Biochemist: Which surface of the target, alpha-ribazole phosphatase from Bacillota, does this nanobody cover?

Structural biologist: A patch of helices and neighbouring loops that mixes charged and hydrophobic side chains. All the structures and binding effects here come from computation rather than measurement.

Biochemist: The target sequence is: MRSKICLIRHGITEGNKHRLYYGHADIPLAEEGIASLKGLVERGIYPDGSNADFYTTGLRRTEQTMEIIYGKREHEILPQLKEMNFGDYEMKSHGELKVLDHYQTWKADKLGTLSPPNGESLQAFYKRIVRGFDDFEKKHMLKVLSMRHKSEEALSIIVCHGGTISAILESIYPKIKDNFYRWIPDPGHGYILYMEDEDVLGVEKF

The starting nanobody is: DVQLVESGGGLVQPGGSLRLSCAASESISRIRSLAWYRQGPGEQRELVAVISSSGITSYADSVKGRFTISRDNAKNMVYLLMSNLRPEDTAVYYCNRWFYDPWGQGTQVTVSS

Computed backbone of the complex, before any changes:
């Protein structure tokens, strides 16, 4: 049975504008981010949500993004899909952190095993996201089954984060020693996964 | 979590071949990506090979052209065929889901003349 999963990165925040680390910090969209999302809606880039299931991570920026794109809608919270936890680096810039030995050691870690103090490592982040996406897929497959007698395909729409989307796509299209950032979309943009049962047949950037 | 048990290691001469096996306690057909890792003496554990559910493979540069990962969903098995082995391939080899911490005892491969 064919279906779709749409992954949308939240809009621009003040953290993006000021080049701050943030993941679990619950900051809202910037005014520029709100305006940019409305422009993307007017351009018609987003899939029709009339019969979709909706998900956010529960962080304010994902809630705001979903509401701007699709209006107020009943949705489920997927907290396992939150962005990487940067711990003590949250809401700090590279310039503020660059003088710290532990930050320089963390930045140099090519294996992704080290974490920011009170945060999570890249490997731990990937594990959390893969588990969270696996759990979500069980819910998506229940929706697919419930629509087996209908002409429409099931669609799940997840508003989440750049790191989250990257981790999901790396789990589907693995490439050892690749750049973590190769899948990160621009704010407000994302990917559509084309599904056949539990298999990903393809991916389309939008 | 799926239990994964490694086997097939041993002592082999340089240039030799081994096939490692990884038996899963449950169906692997729904597991998106499966991987082999290794940890040499005094070294950090490294990712060696990965295979997706759709058959996409990726290899560390150190083993490209010599190692082949495969999966048999019907038998719940993951394999690592290692050929043209070198002393630097000496390590304990682990199988796990990609992005999961390796666990279990692994299987020792020793390449020595």
């Amino acid at each position: 049975m064919r279906s779709k999963i749409c992954l949308i990165r939240h809009g621009i925040t003040e953290g993006n504008k000021h080049r701050l680390y943030y993941g679990h910090a619950d900051i809202p969209l910037a005014e520029e981010g709100i305006a940019s999302l409305k422009g993307l809606v007017e351009r018609g880039i987003y899939p029709d949500g009339s019969n979709a299931d909706f998900y956010t991570t529960g962080l304010r920026r994902t809630e705001q993004t979903m509401e701007i794109i699709y209006g107020k809608r009943e949705h489920e919270i997927l907290p396992q899909l939150k962005e990487m936890n940067f711990g003590d680096y949250e809401m700090k810039s590279h310039g503020e952190l660059k003088v710290l030995d532990h930050y320089q050691t963390w930045k140099a870690d090519k294996l992704g095993t080290l974490s920011p103090p009170n945060g999570e490592s890249l490997q731990a982040f990937y594990k959390r996201i893969v588990r969270g996406f696996d759990d979500f897929e069980k819910k998506h497959m229940l929706k697919v089954l419930s629509m087996r007698h209908k002409s429409e395909e099931a669609l799940s729409i997840i508003v989440c984060h750049g790191g989250t989307i990257s981790a999901i796509l790396e789990s589907i299209y693995p490439k050892i020693k690749d750049n973590f950032y190769r899948w990160i979309p621009d704010p407000g943009h994302g990917y559509i996964l084309y599904m056949e049962d539990e298999d990903v047949l393809g991916v389309e950037k939008f | 979590d799926v239990q994964l048990v490694e086997s097939g290691g041993g002592l082999v001469q340089p240039g030799g071949s081994l096939r490692l096996s990884c038996a899963a306690s449950e169906s692997i057909s729904r597991i998106r990506s499966l991987a082999w890792y290794r940890q040499g003496p005094g070294e950090q554990r490294e990712l060696v090979a990965v295979i997706s559910s759709s058959g996409i493979t990726s290899y560390a540069d150190s083993v490209k052209g010599r190692f082949t990962i495969s999966r048999d969903n019907a038998k719940n098995m993951v394999y690592l065929l290692m050929s043209n082995l070198r002393p630097e391939d000496t390590a304990v080899y682990y199988c796990n889901r990609w992005f999961y911490d390796p666990w279990g005892q692994g299987t020792q491969v020793t390449v020595s003349s």

Numbering runs sequentially along each chain, and each trial is compared with the parent sequence, the best design so far. Do the binder changes W98M and D101W weaken binding?

Structural biologist: Yes, the prediction is a weaker binder. In CDR3, Trp98 rests against the target's Glu170 and Pro174, whereas Met only grazes Pro174 and Lys175. Trp101 gives up the salt bridge from Asp101 to the target's Lys127. Either loss could matter.

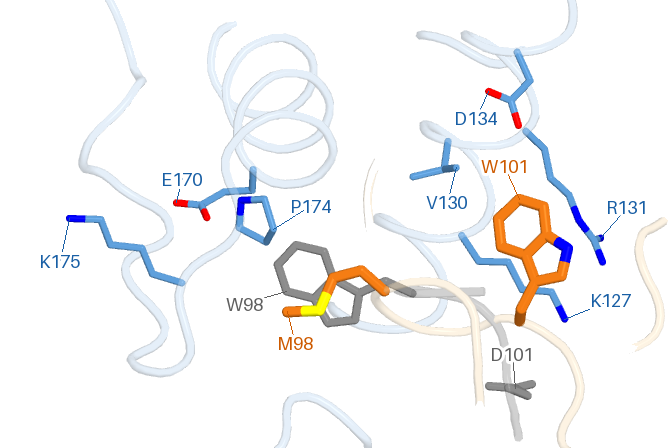
W98M and D101W near target Lys127, Glu170 and Pro174, with old side chains gray, new ones orange and target residues blue. Each close-up shows one of several predicted models, with close polar atoms joined by dashes; the text goes by what most predictions agree on, which may be fewer bonds.

Biochemist: Can I order R32Q with Y100D without worrying about losing binding?

Structural biologist: No, predicted binding drops. Arg32 in CDR1 forms a salt bridge with the target's Glu137 and lies against Phe133, Ser171 and Ile172. Neutral Gln keeps just a hydrogen bond to Glu137 and the Ser171 contact. In CDR3, Asp100 turns the tyrosine's contact with target Arg131 into a salt bridge, but the binder's Arg97 loses its bridge to Asp134.

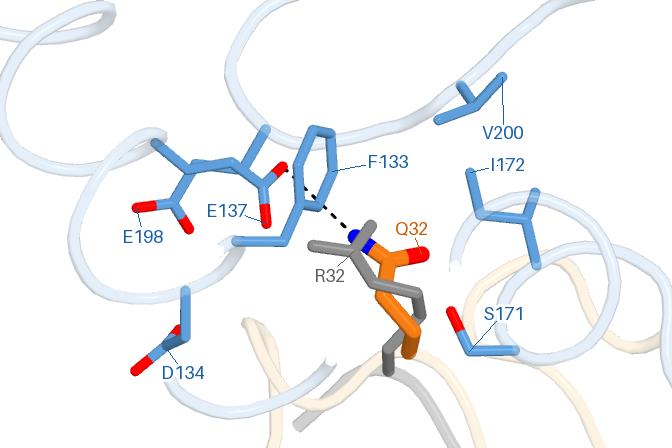
R32Q with target Phe133, Glu137, Ser171 and Ile172.

Biochemist: Do I56R and Y100I undermine what the parent sequence does well?

Structural biologist: Yes, severely, according to the predictions. Ile56 in CDR2 sits against the target's Tyr173, and Tyr100 against Arg131. One change puts a charge at a hydrophobic contact and the other removes a ring, but the variant cannot be placed reliably, so its contacts are unknown.

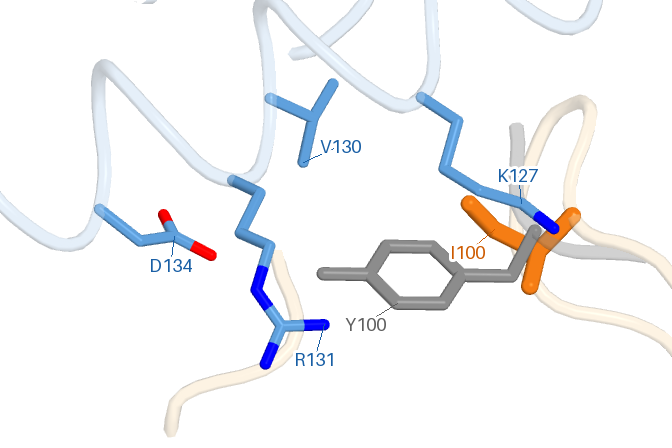
Y100I with target Lys127, Val130, Arg131 and Asp134.

Biochemist: How's binding affected by I56D with Y100L?

Structural biologist: Very negatively, as modelled, again with no dependable placement. Both charges have now failed beside the target's Tyr173, suggesting that binder position 56 prefers a hydrophobic residue. Each came with the loss of Tyr100, though, which could equally be responsible.

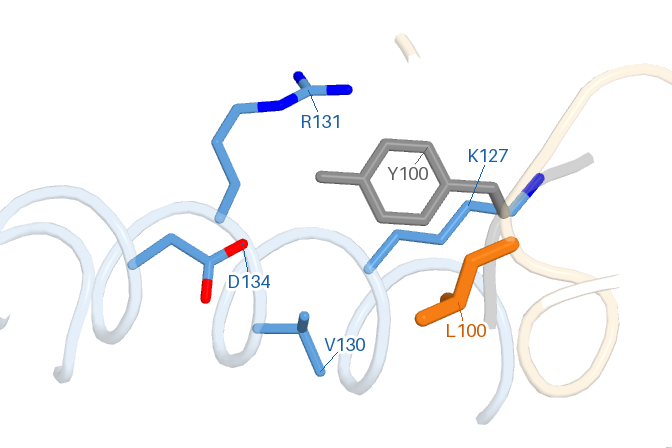
Y100L with target Lys127, Val130, Arg131 and Asp134.

Biochemist: Could S58Y and Y100N cost the binder some of its grip?

Structural biologist: Yes, the predicted grip loosens sharply. Ser58 in CDR2 nestles against the target's Lys175 and hydrogen-bonds to the Ile176 backbone. Tyrosine may be too bulky there, while Asn100 offers Arg131 less surface than a ring. With the binding mode unresolved, both explanations are guesses.

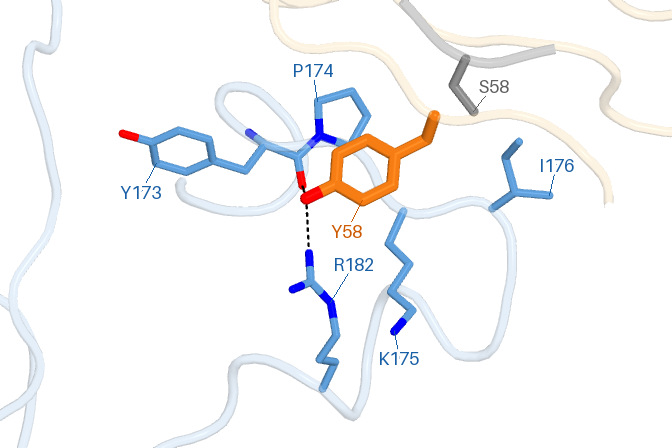
S58Y with target Pro174, Lys175 and Ile176.

Biochemist: How would you characterise the impact of I31V and W98Y on the bound state?

Structural biologist: The modelled bound state is stabilised, and both changes enter the parent sequence. Tyr98 keeps the tryptophan's contacts with target Glu170 and Pro174 and adds a hydrogen bond to Glu170, whose carboxylate suits a hydroxyl. That plausibly explains the gain, although I31V, which has no lasting target contact before or after, could act indirectly. The improvement comes despite Arg32 leaving target Ile172 and Arg97 losing its bridge to Asp134.

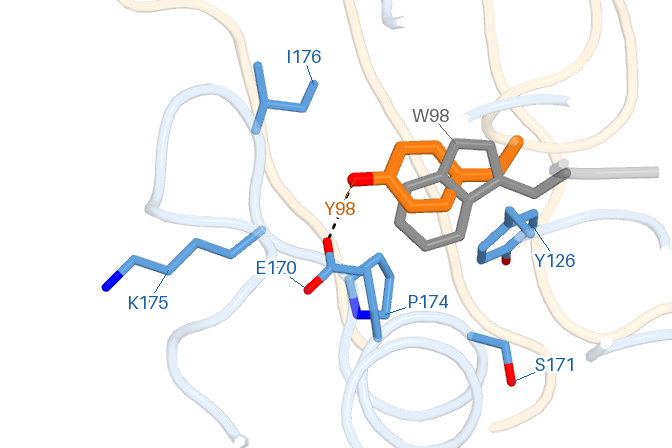
W98Y with target Glu170 and Pro174.

Biochemist: I wonder whether V50S with Y100S makes this a weaker binder.

Structural biologist: Yes, far weaker in the prediction, with no trustworthy bound arrangement. Val50 in CDR2 covers the target's Pro174 and Ile176, and Tyr100 now lies against Tyr126 and Lys127. Two small, polar serines probably leave too little surface for those contacts.

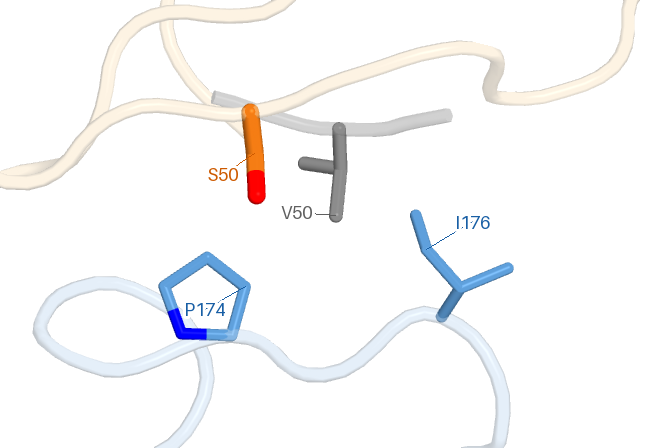
V50S with target Pro174 and Ile176.

Biochemist: Is S52Y with F99H safe to order?

Structural biologist: No, binding is expected to fall steeply. Ser52 in CDR2 touches the target's Pro174, where a ring might not fit. Phe99 in CDR3 meets Tyr126, and histidine is a more polar partner for it. The variant's position is too uncertain to test either idea.

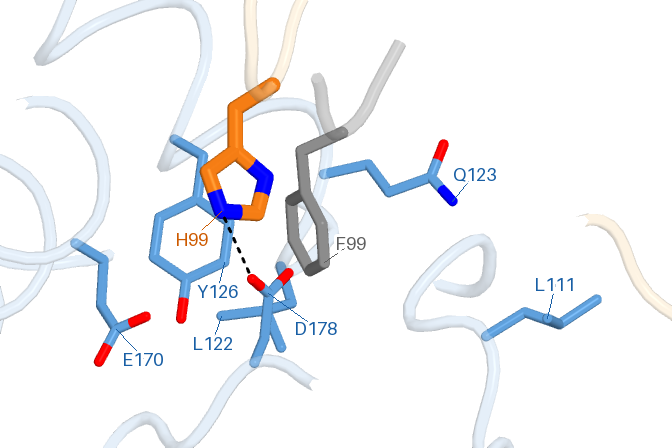
F99H with target Leu122, Gln123 and Tyr126.

Biochemist: Do Y98W and D101T undercut the parent sequence?

Structural biologist: Yes, predicted binding is worse. Restoring Trp98 keeps the contacts with target Glu170 and Pro174 but removes the hydrogen bond. Asp101 by now only skims target Thr113 and Gln123, and Thr skims Gln123 alone. Arg32 gains a contact with target Val130, without rescuing the variant. This supports Tyr at 98, though it doesn't isolate it.

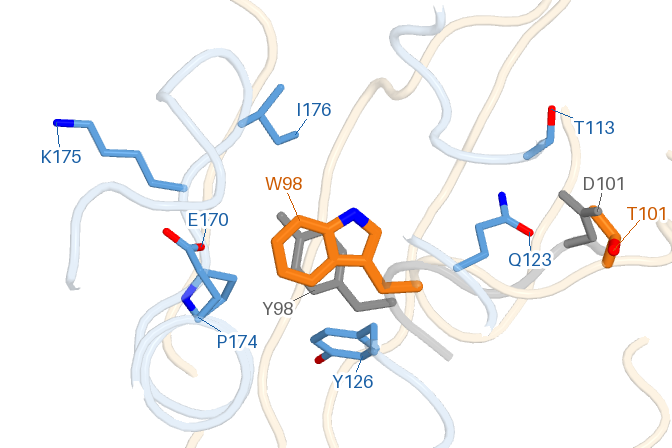
Y98W and D101T with target Thr113, Gln123, Glu170 and Pro174.

Biochemist: What do S33G and F99M do to binding?

Structural biologist: They improve it in the model, and both are carried forward. Phe99 lies against the target's Tyr126 alone, whereas Met reaches Leu122 and Gln123 too, perhaps because a flexible hydrophobic chain follows that helix better. In CDR1, Gly33 gives up the serine's hydrogen bond to the target's Ser171 backbone, while neighbouring Arg32 gains Val130. Either change could contribute.

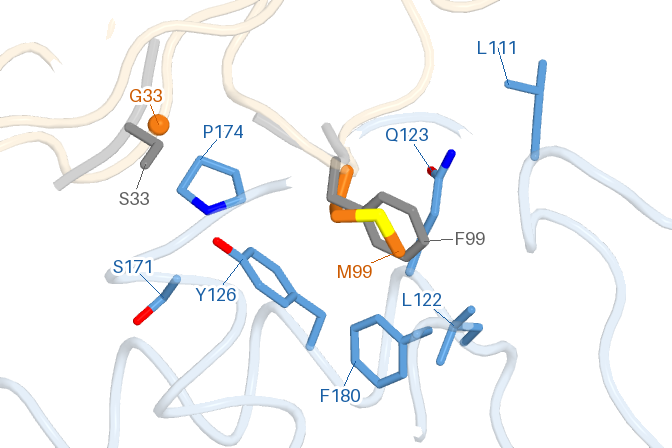
F99M and S33G with target Leu122, Gln123, Tyr126 and Ser171.

Biochemist: Could Y59F with Y100D loosen the grip?

Structural biologist: No, the computed grip tightens, and both join the parent sequence. Tyr100 leans on the target's Lys127, and Asp keeps that contact while adding a salt bridge. Position 59 in CDR2 only brushes target Ile176 with either ring, so the charge pair is the likelier explanation. Y100D fared worse earlier, but it then came with R32Q and faced Arg131, so context seems to matter.

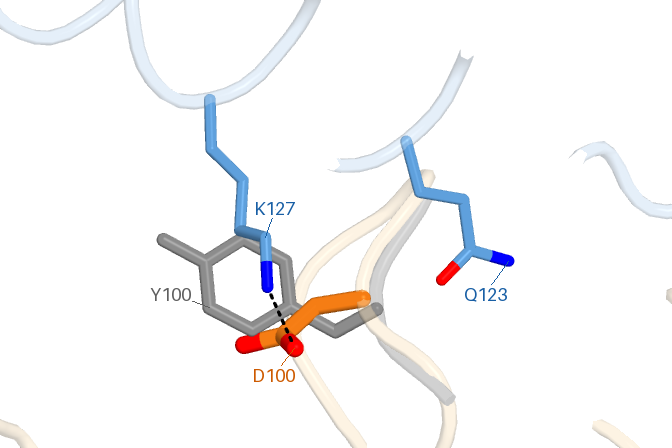
Y100D with target Gln123 and Lys127.

Biochemist: How do R32Y and M99T affect the bound state?

Structural biologist: It is predicted to be greatly destabilised, with no reliable placement. Arg32 now bridges to both Asp134 and Glu137 of the target and lies along Val130 and Phe133. Tyrosine cannot supply that charge. Threonine is probably too short to replace Met99, which spans target Leu122, Gln123, Tyr126 and now Phe180.

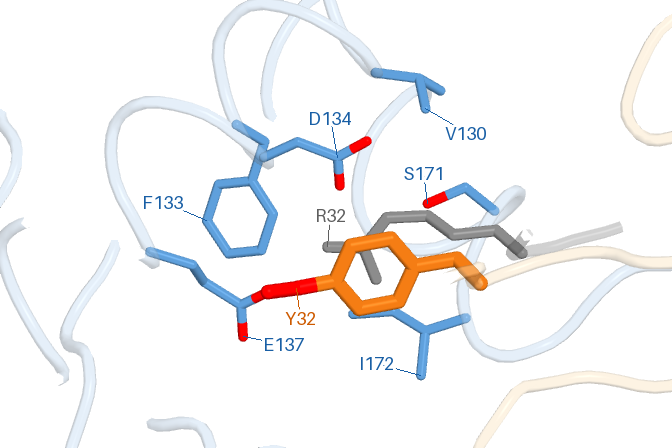
R32Y with target Val130, Phe133, Asp134 and Glu137.

Biochemist: Might R32D with D100E make a weaker binder?

Structural biologist: Yes, a much weaker one by prediction. Asp32 holds no stable target contact, and the binder shifts, plausibly repelled by the target's Asp134 and Glu137. Glu100 retains the salt bridge to Lys127, though not the close packing, so I suspect the charge reversal more.

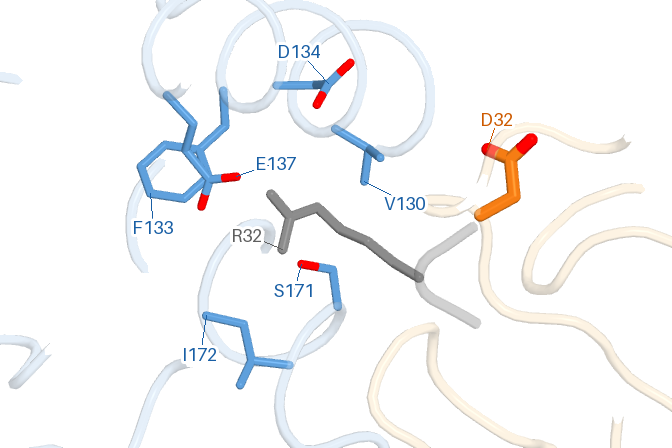
R32D with target Val130, Phe133, Asp134 and Glu137.

Biochemist: Can I order R30K with S58D and expect binding to hold?

Structural biologist: No, the model points to a large drop. Arg30 in CDR1 forms a salt bridge with the target's Glu198, which the shorter Lys hardly reaches. Asp58 keeps the Lys175 contact and the hydrogen bond to the Ile176 backbone, and also presses against Ile176, possibly an awkward place for a charge. Elsewhere, Asp101 loses its contact with target Thr113 and its backbone hydrogen bond to Gln123.

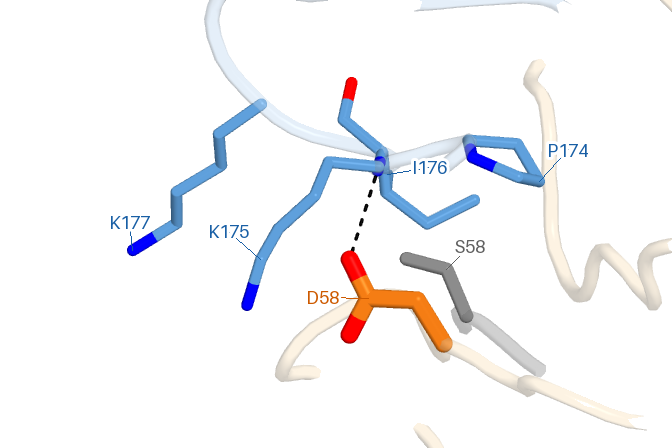
S58D with target Pro174, Lys175 and Ile176.

Biochemist: Do R32F and S52I undermine the parent sequence's strengths?

Structural biologist: Yes, predicted binding suffers badly, and no convincing complex emerges. Phe32 might suit the target's Val130 and Phe133, but cannot form the arginine's salt bridges. Ile52 may crowd target Pro174, where serine fits.

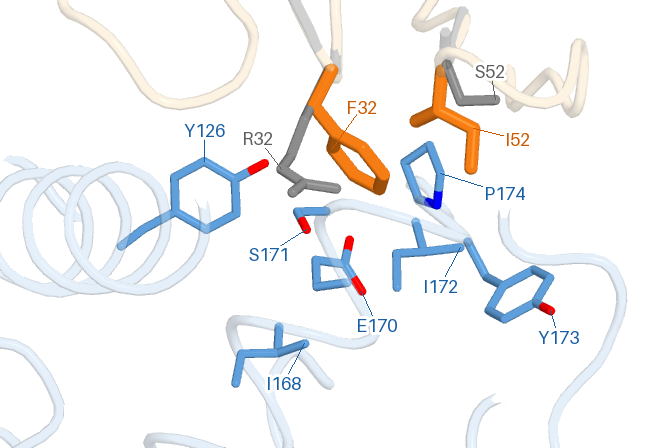
R32F and S52I, laid onto the earlier design's pose, with target Ser171, Ile172 and Pro174.

Biochemist: How does binding respond to Y98D with M99S?

Structural biologist: Very poorly in the prediction, which leaves the binder's position uncertain. Asp98 would remove the ring against target Pro174 and put an acid beside Glu170, where tyrosine makes a hydrogen bond. Ser99 would probably leave the methionine's hydrophobic patch uncovered.

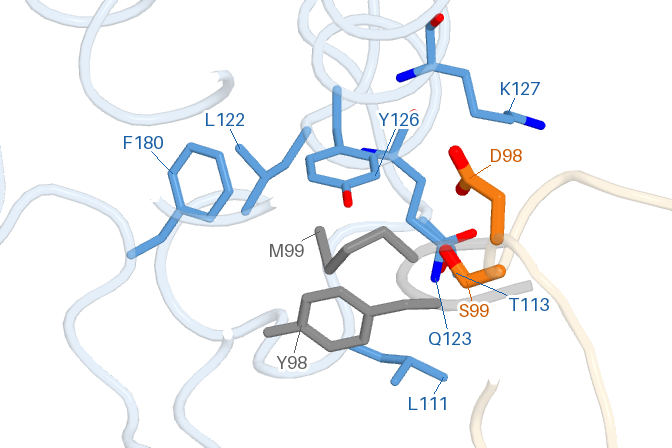
M99S and Y98D, laid onto the earlier design's pose, with target Leu122, Gln123, Tyr126 and Phe180.

Biochemist: Could V50I and S58T cost some grip?

Structural biologist: Yes, the modelled grip loosens. Ile50 touches target Pro174 and Ile176 just as valine does. Thr58 keeps the serine's interactions and adds contacts with those same two residues, while Asp101 loses target Thr113. These contacts don't readily explain the decline.

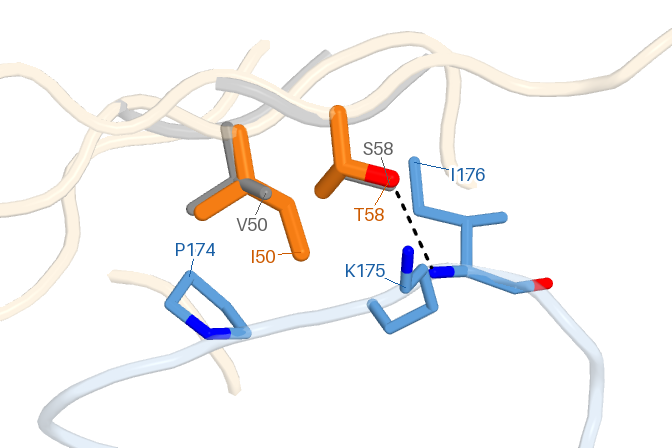
S58T and V50I with target Pro174, Lys175 and Ile176.

Biochemist: Which design comes out best overall?

Structural biologist: The one carrying I31V, S33G, Y59F, W98Y, F99M and Y100D. It is predicted to bind far better than the start, with a confidently modelled interface.

Its sequence is: DVQLVESGGGLVQPGGSLRLSCAASESISRVRGLAWYRQGPGEQRELVAVISSSGITSFADSVKGRFTISRDNAKNMVYLLMSNLRPEDTAVYYCNRYMDDPWGQGTQVTVSS

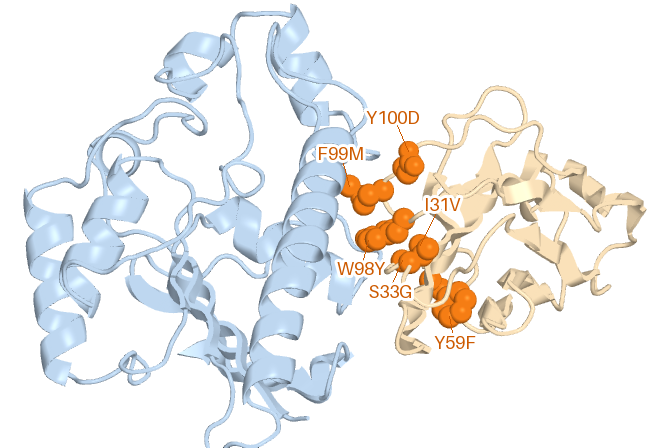
The final complex, with the target pale blue, the binder pale orange and side chains that differ from the start as orange spheres.

Biochemist: So what does this target want from a binder?

Structural biologist: The predictions favour complementary charges around a snug hydrophobic contact, though paired changes leave individual contributions uncertain. In CDR1, that means Arg30 for the target's Glu198 and Arg32 for Asp134 and Glu137. Every variant replacing Arg32 does worse.

In CDR3, they favour a hydrogen-bonding ring, Tyr98, at target Glu170 and Pro174, and a flexible hydrophobic chain, Met99, across Leu122, Tyr126 and Phe180. Asp100 supplies an acid for Lys127, and Asp101 meets Thr113 and Gln123. The binder's Arg97 ends up near the like-charged Arg131, an untested possible liability.

Along the target loop from Tyr173 to Ile176, they favour hydrophobic Val50 and Ile56 with small serines at 52 and 58. From the framework, Leu47 adds contact with target Ile176, and Arg45 with Leu111. On these predictions, avoid extra bulk at 52 or 58, charge at 56, acids at 32 or 98, and small polar residues at 50 or 99.